# Shaping a minibinder for a SnoaL-like protein

An arginine on a beta strand offers a binder two things: a charged tip for hydrogen bonds and a long stem to pack against. One such arginine marks this site on a SnoaL-like domain-containing protein from Actinomycetes. The sequence shown may be a single domain of that protein.

Target sequence: MSDTANRIAALEARLARLEDEHAIAQLVASYGPLVDAGEADRVADLWTEDGVYDVEEFHMASRADVAAMVRSDAHQGLIGTGCSHFLGPAHVTVDGDRAVAVCESVLLVRHNGRVLPARIGANHFELVRTPDGWRTTRRTTRGLDGSPETHALLARLGSA

Starting minibinder, 64 residues: DDFDLDFDIDDFDFDDEYKDEYKDVMELLQEMKEKAKKSPKNNPDYMIYYIIFMSLFRLFFRRR

The two are predicted to dock like this:
């Protein structure tokens, strides 16, 4: 096998990894805009059909549950007054057809003409490659409260 | 009950002595509590209000 063919294969592998990392970062970055715009089906489509969104005591066990959360009166009320589910940059690790993304978040809500920081969070995403692109199989969100559990969640930069 | 973790949102009260200094946050905290109380516990509405309430509540009443 020629030296040129080996170099091309190595470059293609590097490009594929960068493309996967970018696609996952875009997926994570789209959550805030979509959820704050009330795009229920587009938010839910970030998950696999049986994907889990685990927010402390709030366990959404499917894509349908995620869509229902966005359509709920509580969520629609928050976005109607104004809110931001602000996610910071994601650290992404790709291992074949599986990936992990980790980011921090702030929930900002408008109340009586003021913008209030209601919650700071740690977010851990487990993702898989599907025929339709990358999708979330589990997102775990925890309020950052100084506990070792939340620190451990942030530190899992490449593991489920 | 789907969310029975040995607590009820009514178990979390707070002193309004902070009202003048943190009025905006205390008003939001009280509103989230009242909305959660009016929501069925097996409904996404309850959990959304509850999560926001507890996140705000921890600002003033952190476990020691």
């Amino acid at each position: 096998m020629s030296d040129t063919a080996n170099r091309i294969a190595a470059l293609e592998a590097r490009l594929a990894r960068l493309e996967d990392e970018h696609a996952i970062a875009q997926l994570v970055a789209s959550y805030g805009p979509l959820v704050d715009a009330g795009e229920a089906d587009r938010v839910a489509d970030l998950w696999t059909e049986d994907g889990v969104y685990d927010v402390e005591e709030f366990h959404m066990a499917s894509r349908a549950d995620v869509a229902a959360m966005v359509r709920s009166d509580a969520h629609q009320g928050l976005i109607g007054t104004g809110c931001s589910h602000f996610l910071g940059p994601a650290h992404v690790t790709v291992d074949g057809d599986r990936a992990v993304a980790v980011c921090e978040s702030v929930l900002l809500v408008r109340h009586n003409g003021r913008v209030l920081p209601a919650r700071i969070g740690a977010n851990h995403f487990e993702l898989v490659r599907t025929p339709d692109g990358w999708r979330t199989t589990r997102r775990t969100t925890r309020g950052l409260d100084g506990s070792p559990e939340t620190h451990a969640l942030l530190a899992r930069l490449g593991s489920a | 009950d789907d969310f029975d973790l040995d607590f009820d949102i009514d178990d979390f009260d707070f002193d309004d002595e902070y009202k003048d200094e943190y009025k905006d946050v205390m008003e939001l905290l009280q509103e989230m509590k009242e909305k959660a109380k009016k929501s069925p516990k097996n409904n996404p509405d309850y959990m959304i209000y509850y999560i926001i309430f507890m996140s705000l509540f921890r600002l003033f009443f952190r476990r020691r």

The binder meets the target mainly through two helices. Each design makes substitutions in the best binder so far, called the parent sequence, and is compared with it. All structures and binding outcomes are computed, not measured in the lab.

## Design 1: tyrosine 49 to tryptophan, serine 55 to alanine

Do these substitutions compromise recognition of the target?

Result: Yes, predicted recognition is severely compromised. Both positions lie in the binder's second helix. Trp49 keeps tyrosine's contact with target Ala74 and also reaches Leu78. Ala55 still rests against target Arg119 but lacks the hydroxyl that hydrogen-bonds to it, a plausible part of the loss. The starting binder remains the parent sequence.

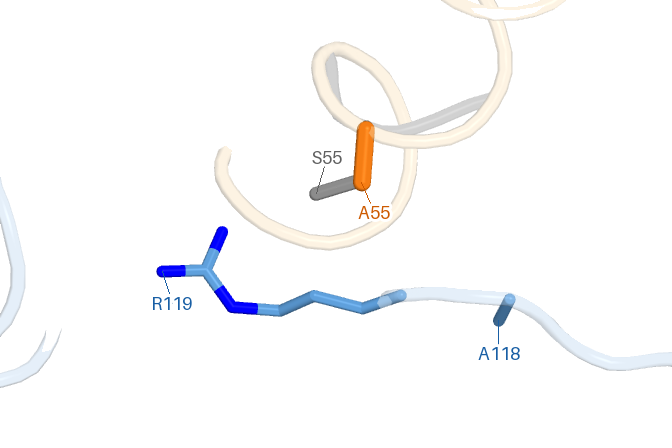
Serine 55 to alanine near target Ala118 and Arg119, with the old side chain gray, the new one orange and target residues blue. The close-ups each come from a single predicted structure, whose polar contacts are dashed; the text follows the consensus of the predictions, so the two can differ.

## Design 2: glutamate 31 to glutamine, serine 55 to leucine

Is binding gained or reduced with this pair?

Result: Sharply reduced, by prediction. In the parent sequence, Glu31 on the first helix hydrogen-bonds to target His111, and Ser55 to target Arg119. The variant settles into no reliable pose, so its contacts cannot be read. Leucine cannot supply serine's bond and may crowd the arginine.

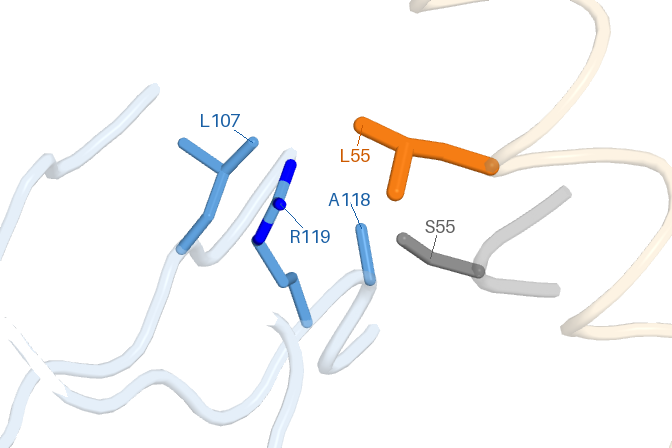
Serine 55 to leucine near target Leu107, Ala118 and Arg119.

## Design 3: glutamate 31 to methionine, arginine 62 to lysine

Do these changes make the binder a weaker partner?

Result: No, predicted binding is essentially unchanged. Met31 replaces the hydrogen bond to target His111 with packing. Lys62, in a loop, loses arginine's bond to the backbone of target Asp145. Neither bond seems essential, although new contacts from binder Leu56 and Leu59 may compensate. The parent sequence stays.

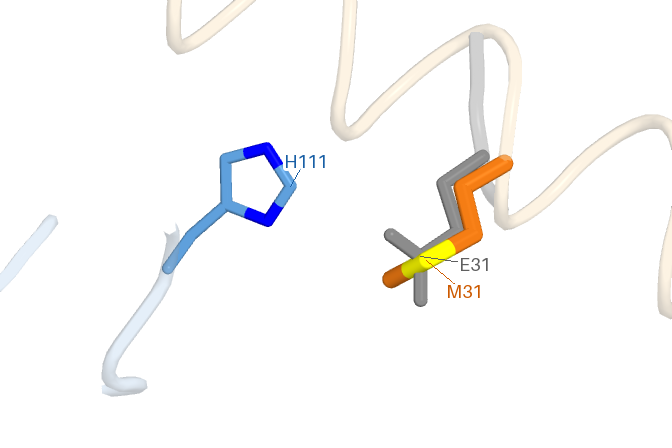
Glutamate 31 to methionine beside target His111.

## Design 4: leucine 28 to serine, aspartate 45 to isoleucine

What is the expected binding outcome of these substitutions?

Result: Probably much diminished binding. Binder Leu28 normally lies against target His111 and Leu116, while Asp45 hydrogen-bonds to the backbone of target Asp73 and Ala74. The variant has no dependable placement. It gives up nonpolar bulk on one helix and a polar side chain on the other, and either could be responsible.

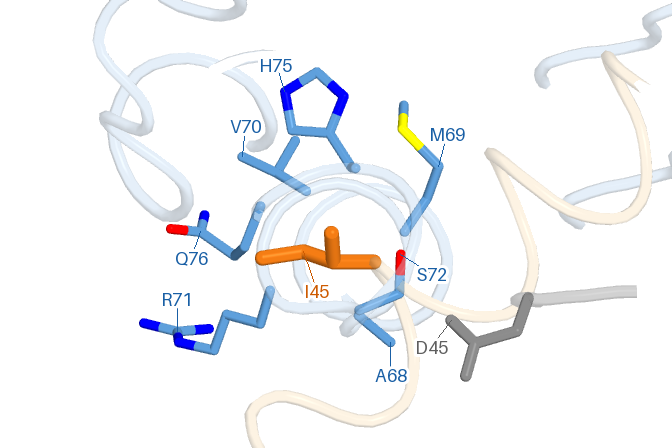
Aspartate 45 to isoleucine, laid onto the parent sequence's pose near target Met69, Ser72 and His75.

## Design 5: tyrosine 49 to leucine, arginine 58 to asparagine

Would you expect this pair to loosen the binder's hold?

Result: Yes, the modelled hold loosens greatly. Leu49 still touches target Ala74. Asn58, shorter and uncharged, loses arginine's salt bridge to target Glu56, and the binder's first helix loses contact with target Leu116. The missing charge pair may matter, but its effect cannot be separated from that of removing the aromatic ring.

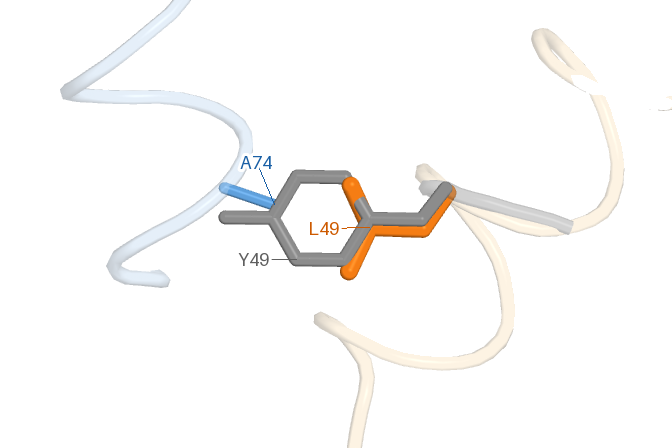
Tyrosine 49 to leucine beside target Ala74.

## Design 6: phenylalanine 3 to tyrosine, tyrosine 49 to tryptophan

Are these changes harmful or helpful to the complex?

Result: Harmful, in the prediction. Binder Tyr3 gives a previously unengaged loop position a contact with target Glu57, and Trp49 again spans target Ala74 and Leu78. These added contacts do not explain the decline. It is milder than in design 1, which hints that losing Ser55 carries its own cost.

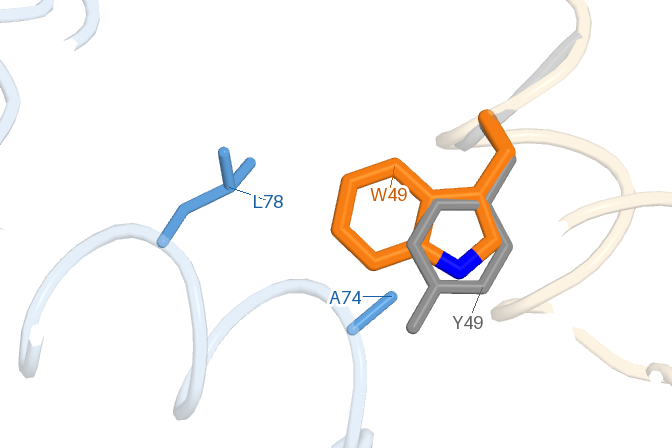
Tyrosine 49 to tryptophan beside target Ala74 and Leu78.

## Design 7: phenylalanine 7 to histidine, aspartate 45 to tyrosine

Does this combination compromise recognition of the target?

Result: Yes, computed recognition suffers badly. Binder loop position 7 makes no lasting contact with either side chain. Tyr45 abandons the backbone bonds to target Asp73 and Ala74 and lies against target Phe58, Ala68, Met69 and Ser72 instead. Broad packing seems a poor replacement for those close polar contacts.

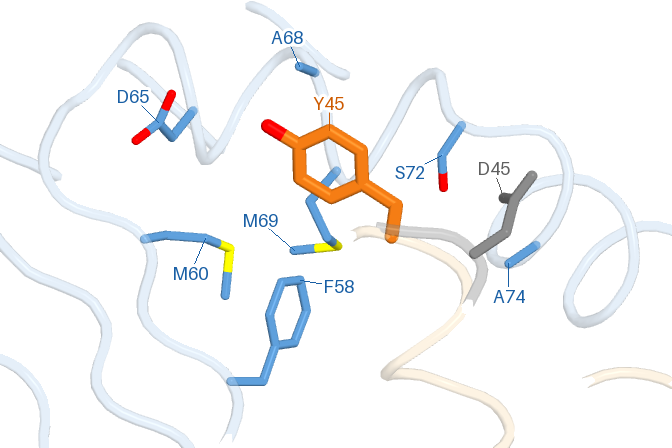
Aspartate 45 to tyrosine among target Phe58, Ala68, Met69, Ser72 and Ala74.

## Design 8: valine 25 to glutamate, glutamate 27 to serine

Is binding gained or reduced with these substitutions?

Result: Gained, according to the prediction. On the binder's first helix, Val25 only grazes target Leu116, whereas the longer Glu25 packs against it. Ser27 keeps glutamate's hydrogen bond to target Asn112 and adds one to His111, which also bonds to the backbone of binder Leu28. The helix appears better seated, though neither substitution can be credited alone. Both carry forward in the new parent sequence.

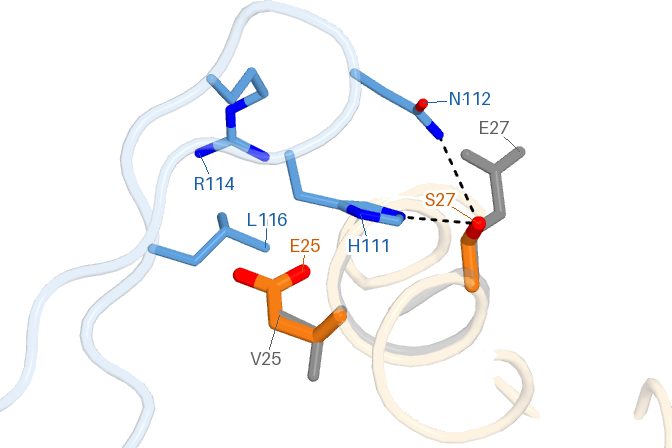
Valine 25 to glutamate and glutamate 27 to serine near target His111, Asn112, Arg114 and Leu116.

## Design 9: glutamate 25 to tyrosine, isoleucine 48 to phenylalanine

Do these changes make the binder a weaker partner?

Result: Yes, it is predicted to be weaker. Tyr25 preserves the contact with target Leu116. Phe48, in the second helix, keeps isoleucine's contacts with target Met69, Ala74 and His75 and adds Leu78. The contacts show no obvious defect, though a rigid ring may fit here less comfortably.

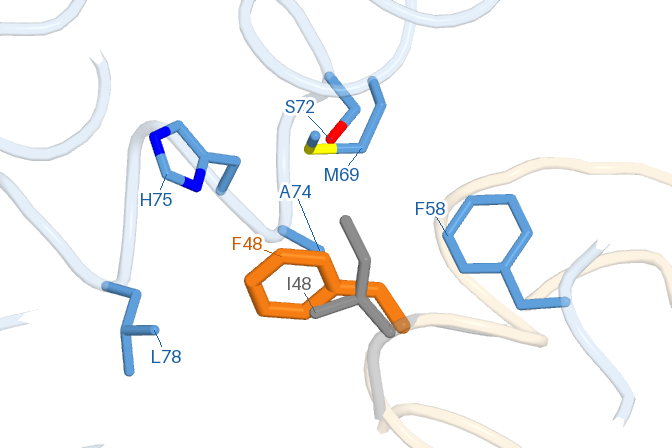
Isoleucine 48 to phenylalanine among target Met69, Ala74, His75 and Leu78.

## Design 10: aspartate 45 to arginine, isoleucine 48 to leucine

What is the expected binding outcome of this pair?

Result: Probably a steep fall in binding. Binder Asp45 sits near the like-charged target Asp73, and Arg45 turns that repulsion into a salt bridge, but forfeits the backbone hydrogen bonds. Leu48 retains isoleucine's partners and adds target Phe58. The local backbone bonds may be worth more than charge pairing.

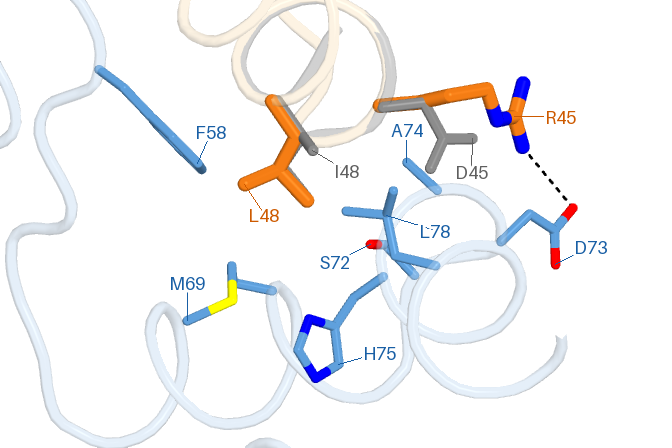
Aspartate 45 to arginine and isoleucine 48 to leucine near target Phe58, Met69, Asp73, Ala74 and His75.

## Design 11: glutamate 31 to leucine, isoleucine 51 to threonine

Would you expect these substitutions to loosen the binder's hold?

Result: No, the predicted hold is about the same. Binder position 31 now only brushes target His111, with either residue. The smaller Thr51 keeps target Arg119 but releases Val55 and Glu56. A new salt bridge from binder Glu25 to target Arg114 may help offset this. Neither substitution is kept.

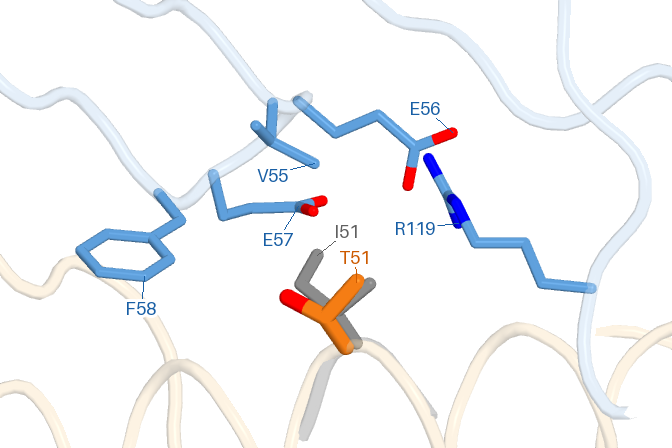
Isoleucine 51 to threonine near target Val55, Glu56 and Arg119.

## Design 12: aspartate 45 to tyrosine, isoleucine 51 to tyrosine

Is this combination harmful or helpful to the complex?

Result: Very harmful, as modelled. The binder shifts on the target. Tyr45 bonds to the backbone of target Ala74 and Leu78 in place of Asp73 and Ala74. Tyr51 leaves target Val55 and Glu56 to lie against Ala118, Arg119 and Gly143, bonding to the Ile120 backbone. Binder Ile48 loses target Ala74 and His75, suggesting that the rings displace the helix.

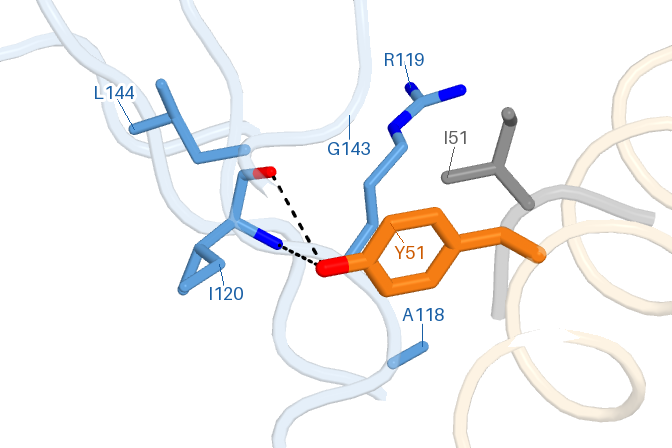
Isoleucine 51 to tyrosine near target Ala118, Arg119, Ile120 and Gly143, with the old binder laid onto the new pose.

## Design 13: aspartate 24 to glutamine, glutamate 25 to tyrosine

Do these substitutions compromise recognition of the target?

Result: No, predicted recognition is largely unaffected. Gln24 still packs against target Arg114 and Leu116 but loses the salt bridge to Arg114, which binder Asp20 takes over. Tyr25 keeps target Leu116 and bonds to the Pro117 backbone. Its tolerance here points to Phe48 as the likelier problem in design 9. The parent sequence stays.

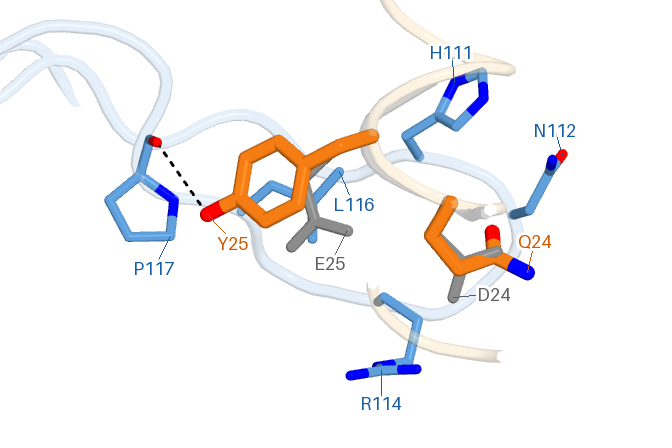
Aspartate 24 to glutamine and glutamate 25 to tyrosine near target Arg114, Leu116 and Pro117.

## Design 14: phenylalanine 3 to lysine, glutamate 31 to asparagine

Is binding gained or reduced with these changes?

Result: Neither; computed binding stays about level. Binder Lys3 drops the contact that Phe3 makes with target Glu57 in this parent sequence, and Asn31 packs more closely on target His111 than glutamate does. Both positions look peripheral, and neither substitution is kept.

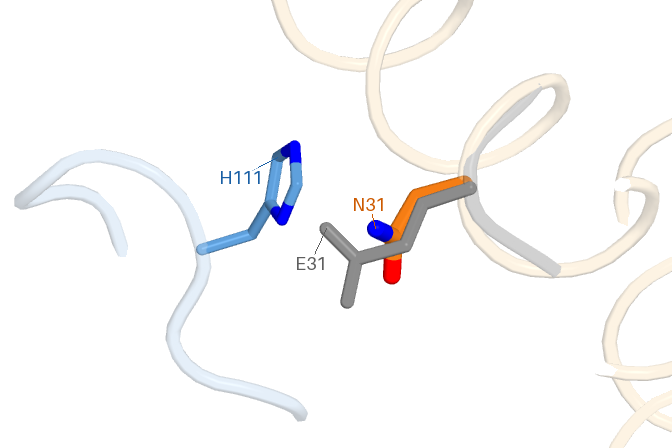
Glutamate 31 to asparagine beside target His111.

## Design 15: aspartate 45 to serine, isoleucine 52 to leucine

Does this pair make the binder a weaker partner?

Result: No, a stronger one is predicted. Ser45 preserves the backbone bonds to target Asp73 and Ala74 without placing a negative charge beside Asp73. Leu52 keeps target Leu78 but loses Leu107. Binder Pro44 gains target Ala68 and Met69, and Glu25 forms a salt bridge with target Arg114. Relief of repulsion is a plausible cause, though Leu52 may contribute. Both substitutions join the parent sequence.

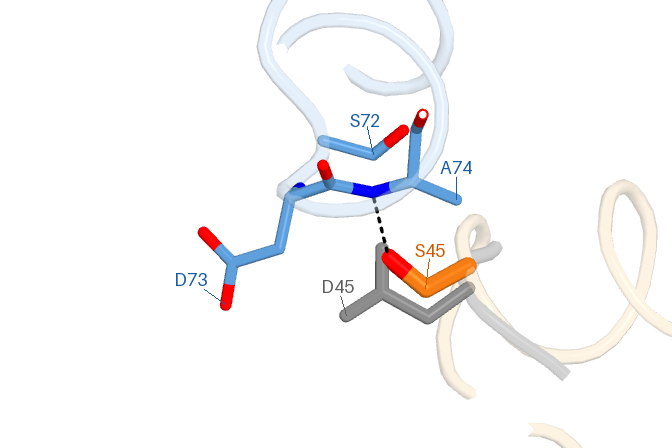
Aspartate 45 to serine beside target Ser72, Asp73 and Ala74.

## Design 16: leucine 28 to phenylalanine, methionine 47 to glutamate

What is the expected binding outcome of these changes?

Result: Probably diminished binding. Phe28 keeps target Val109 and His111, including the backbone bond, but loses Leu116. Glu47 keeps target Phe58 but loses Met60, and brings a charge to a nonpolar patch. Poorer packing on either helix could account for the decline.

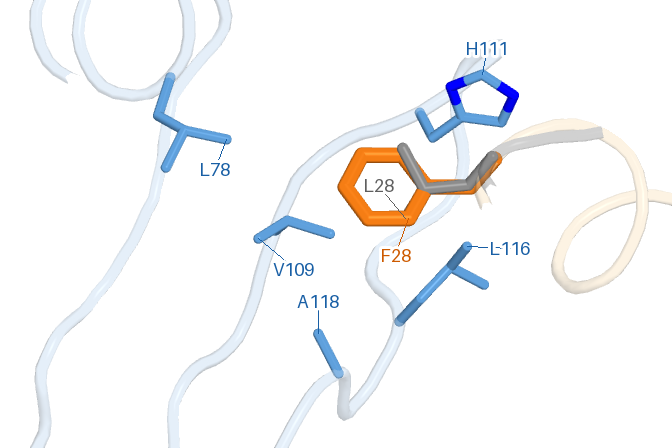
Leucine 28 to phenylalanine among target Val109, His111 and Leu116.

## Design 17: leucine 28 to isoleucine, leucine 59 to glutamate

Would you expect this combination to loosen the binder's hold?

Result: Yes, the predicted hold loosens markedly. Ile28, branched nearer the backbone, loses target Val109, Leu116 and the hydrogen bond to His111, keeping only packing on that histidine. Glu59 gives up leucine's contacts with target Ala118, Arg119 and Ile120, despite the arginine's opposite charge. Binder Glu25 also disengages. Leucine's shape seems useful at both positions.

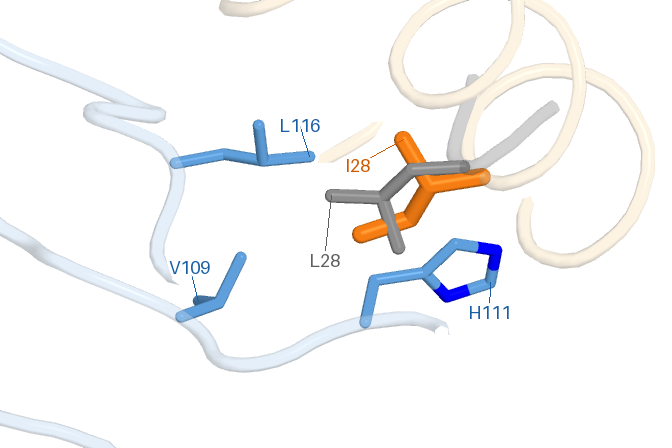
Leucine 28 to isoleucine near target Val109, His111 and Leu116.

## Design 18: methionine 47 to tyrosine, arginine 62 to aspartate

Are these substitutions harmful or helpful to the complex?

Result: Neither; they are predicted to be roughly neutral. Tyr47 stays on target Phe58 and trades Met60 for Glu57, so an uncharged ring appears acceptable. Binder Arg62 only skims target Asp145, leaving little to lose when Asp62 makes no contact. The parent sequence stays.

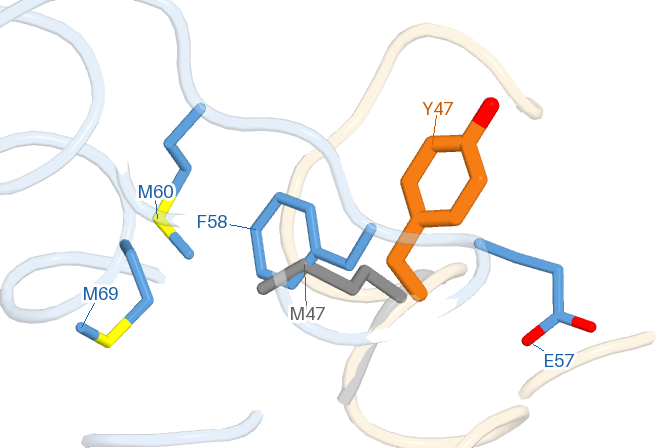
Methionine 47 to tyrosine near target Glu57, Phe58 and Met60.

## Design 19: leucine 56 to tryptophan, leucine 59 to tryptophan

Does this pair compromise recognition of the target?

Result: Yes, modelled recognition is compromised. Trp56 retains target Ala118 and adds hydrogen bonds to the backbone of Pro117 and Ala118. Trp59, however, loses leucine's packing along target Ala118, Arg119 and Ile120, and binder Glu25 loses target Arg114 and Leu116. The new bonds apparently cannot make up for this.

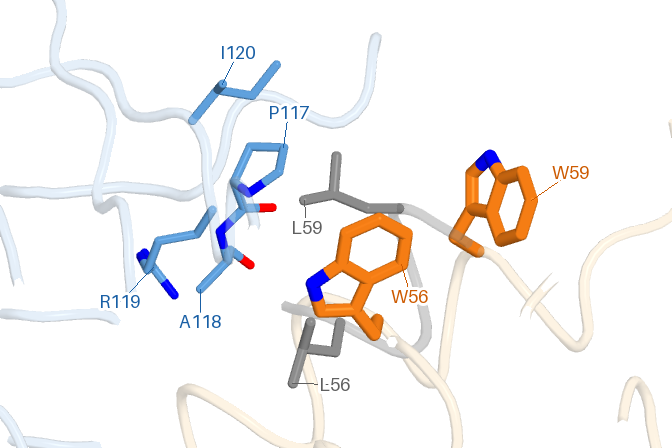
Leucine 56 to tryptophan and leucine 59 to tryptophan along target Pro117, Ala118, Arg119 and Ile120.

## The resulting binder

Design 15 is the best overall, with a confidently modelled interface and better predicted binding than the start. It carries valine 25 to glutamate, glutamate 27 to serine, aspartate 45 to serine and isoleucine 52 to leucine.

Final sequence: DDFDLDFDIDDFDFDDEYKDEYKDEMSLLQEMKEKAKKSPKNNPSYMIYYILFMSLFRLFFRRR

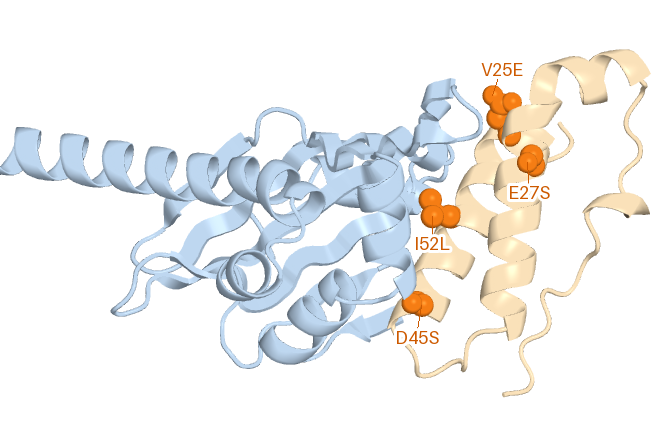
The final complex, with the target pale blue, the binder pale orange and side chains that differ from the start as orange spheres.

## What this target wants from a binder

Because substitutions come in pairs, preferences at single positions are inferences. On the binder's first helix, the predictions favor leucine at 28 against target Val109, His111 and Leu116, serine at 27 bonding to His111, and an acidic residue within reach of Arg114.

On the second helix, they favor a small, neutral hydrogen-bonding residue at 45 for the backbone of target Asp73 and Ala74, and serine at 55 for Arg119. The packing between them suits methionine or tyrosine at binder position 47, isoleucine at 48, tyrosine at 49, isoleucine or threonine at 51 and leucine at 52. Further along, they favor keeping binder Leu56 and Leu59 against the target strand from Ala118 to Ile120, along with Arg58. Binder positions 31 and 62 appear permissive.

The predictions disfavor bulky residues at binder position 45, nonpolar ones at 55, negative charge at 47 or 59, and replacing Leu28. Larger rings at 48, 49, 51 and 56 add contacts, yet every design carrying one is predicted to bind less well.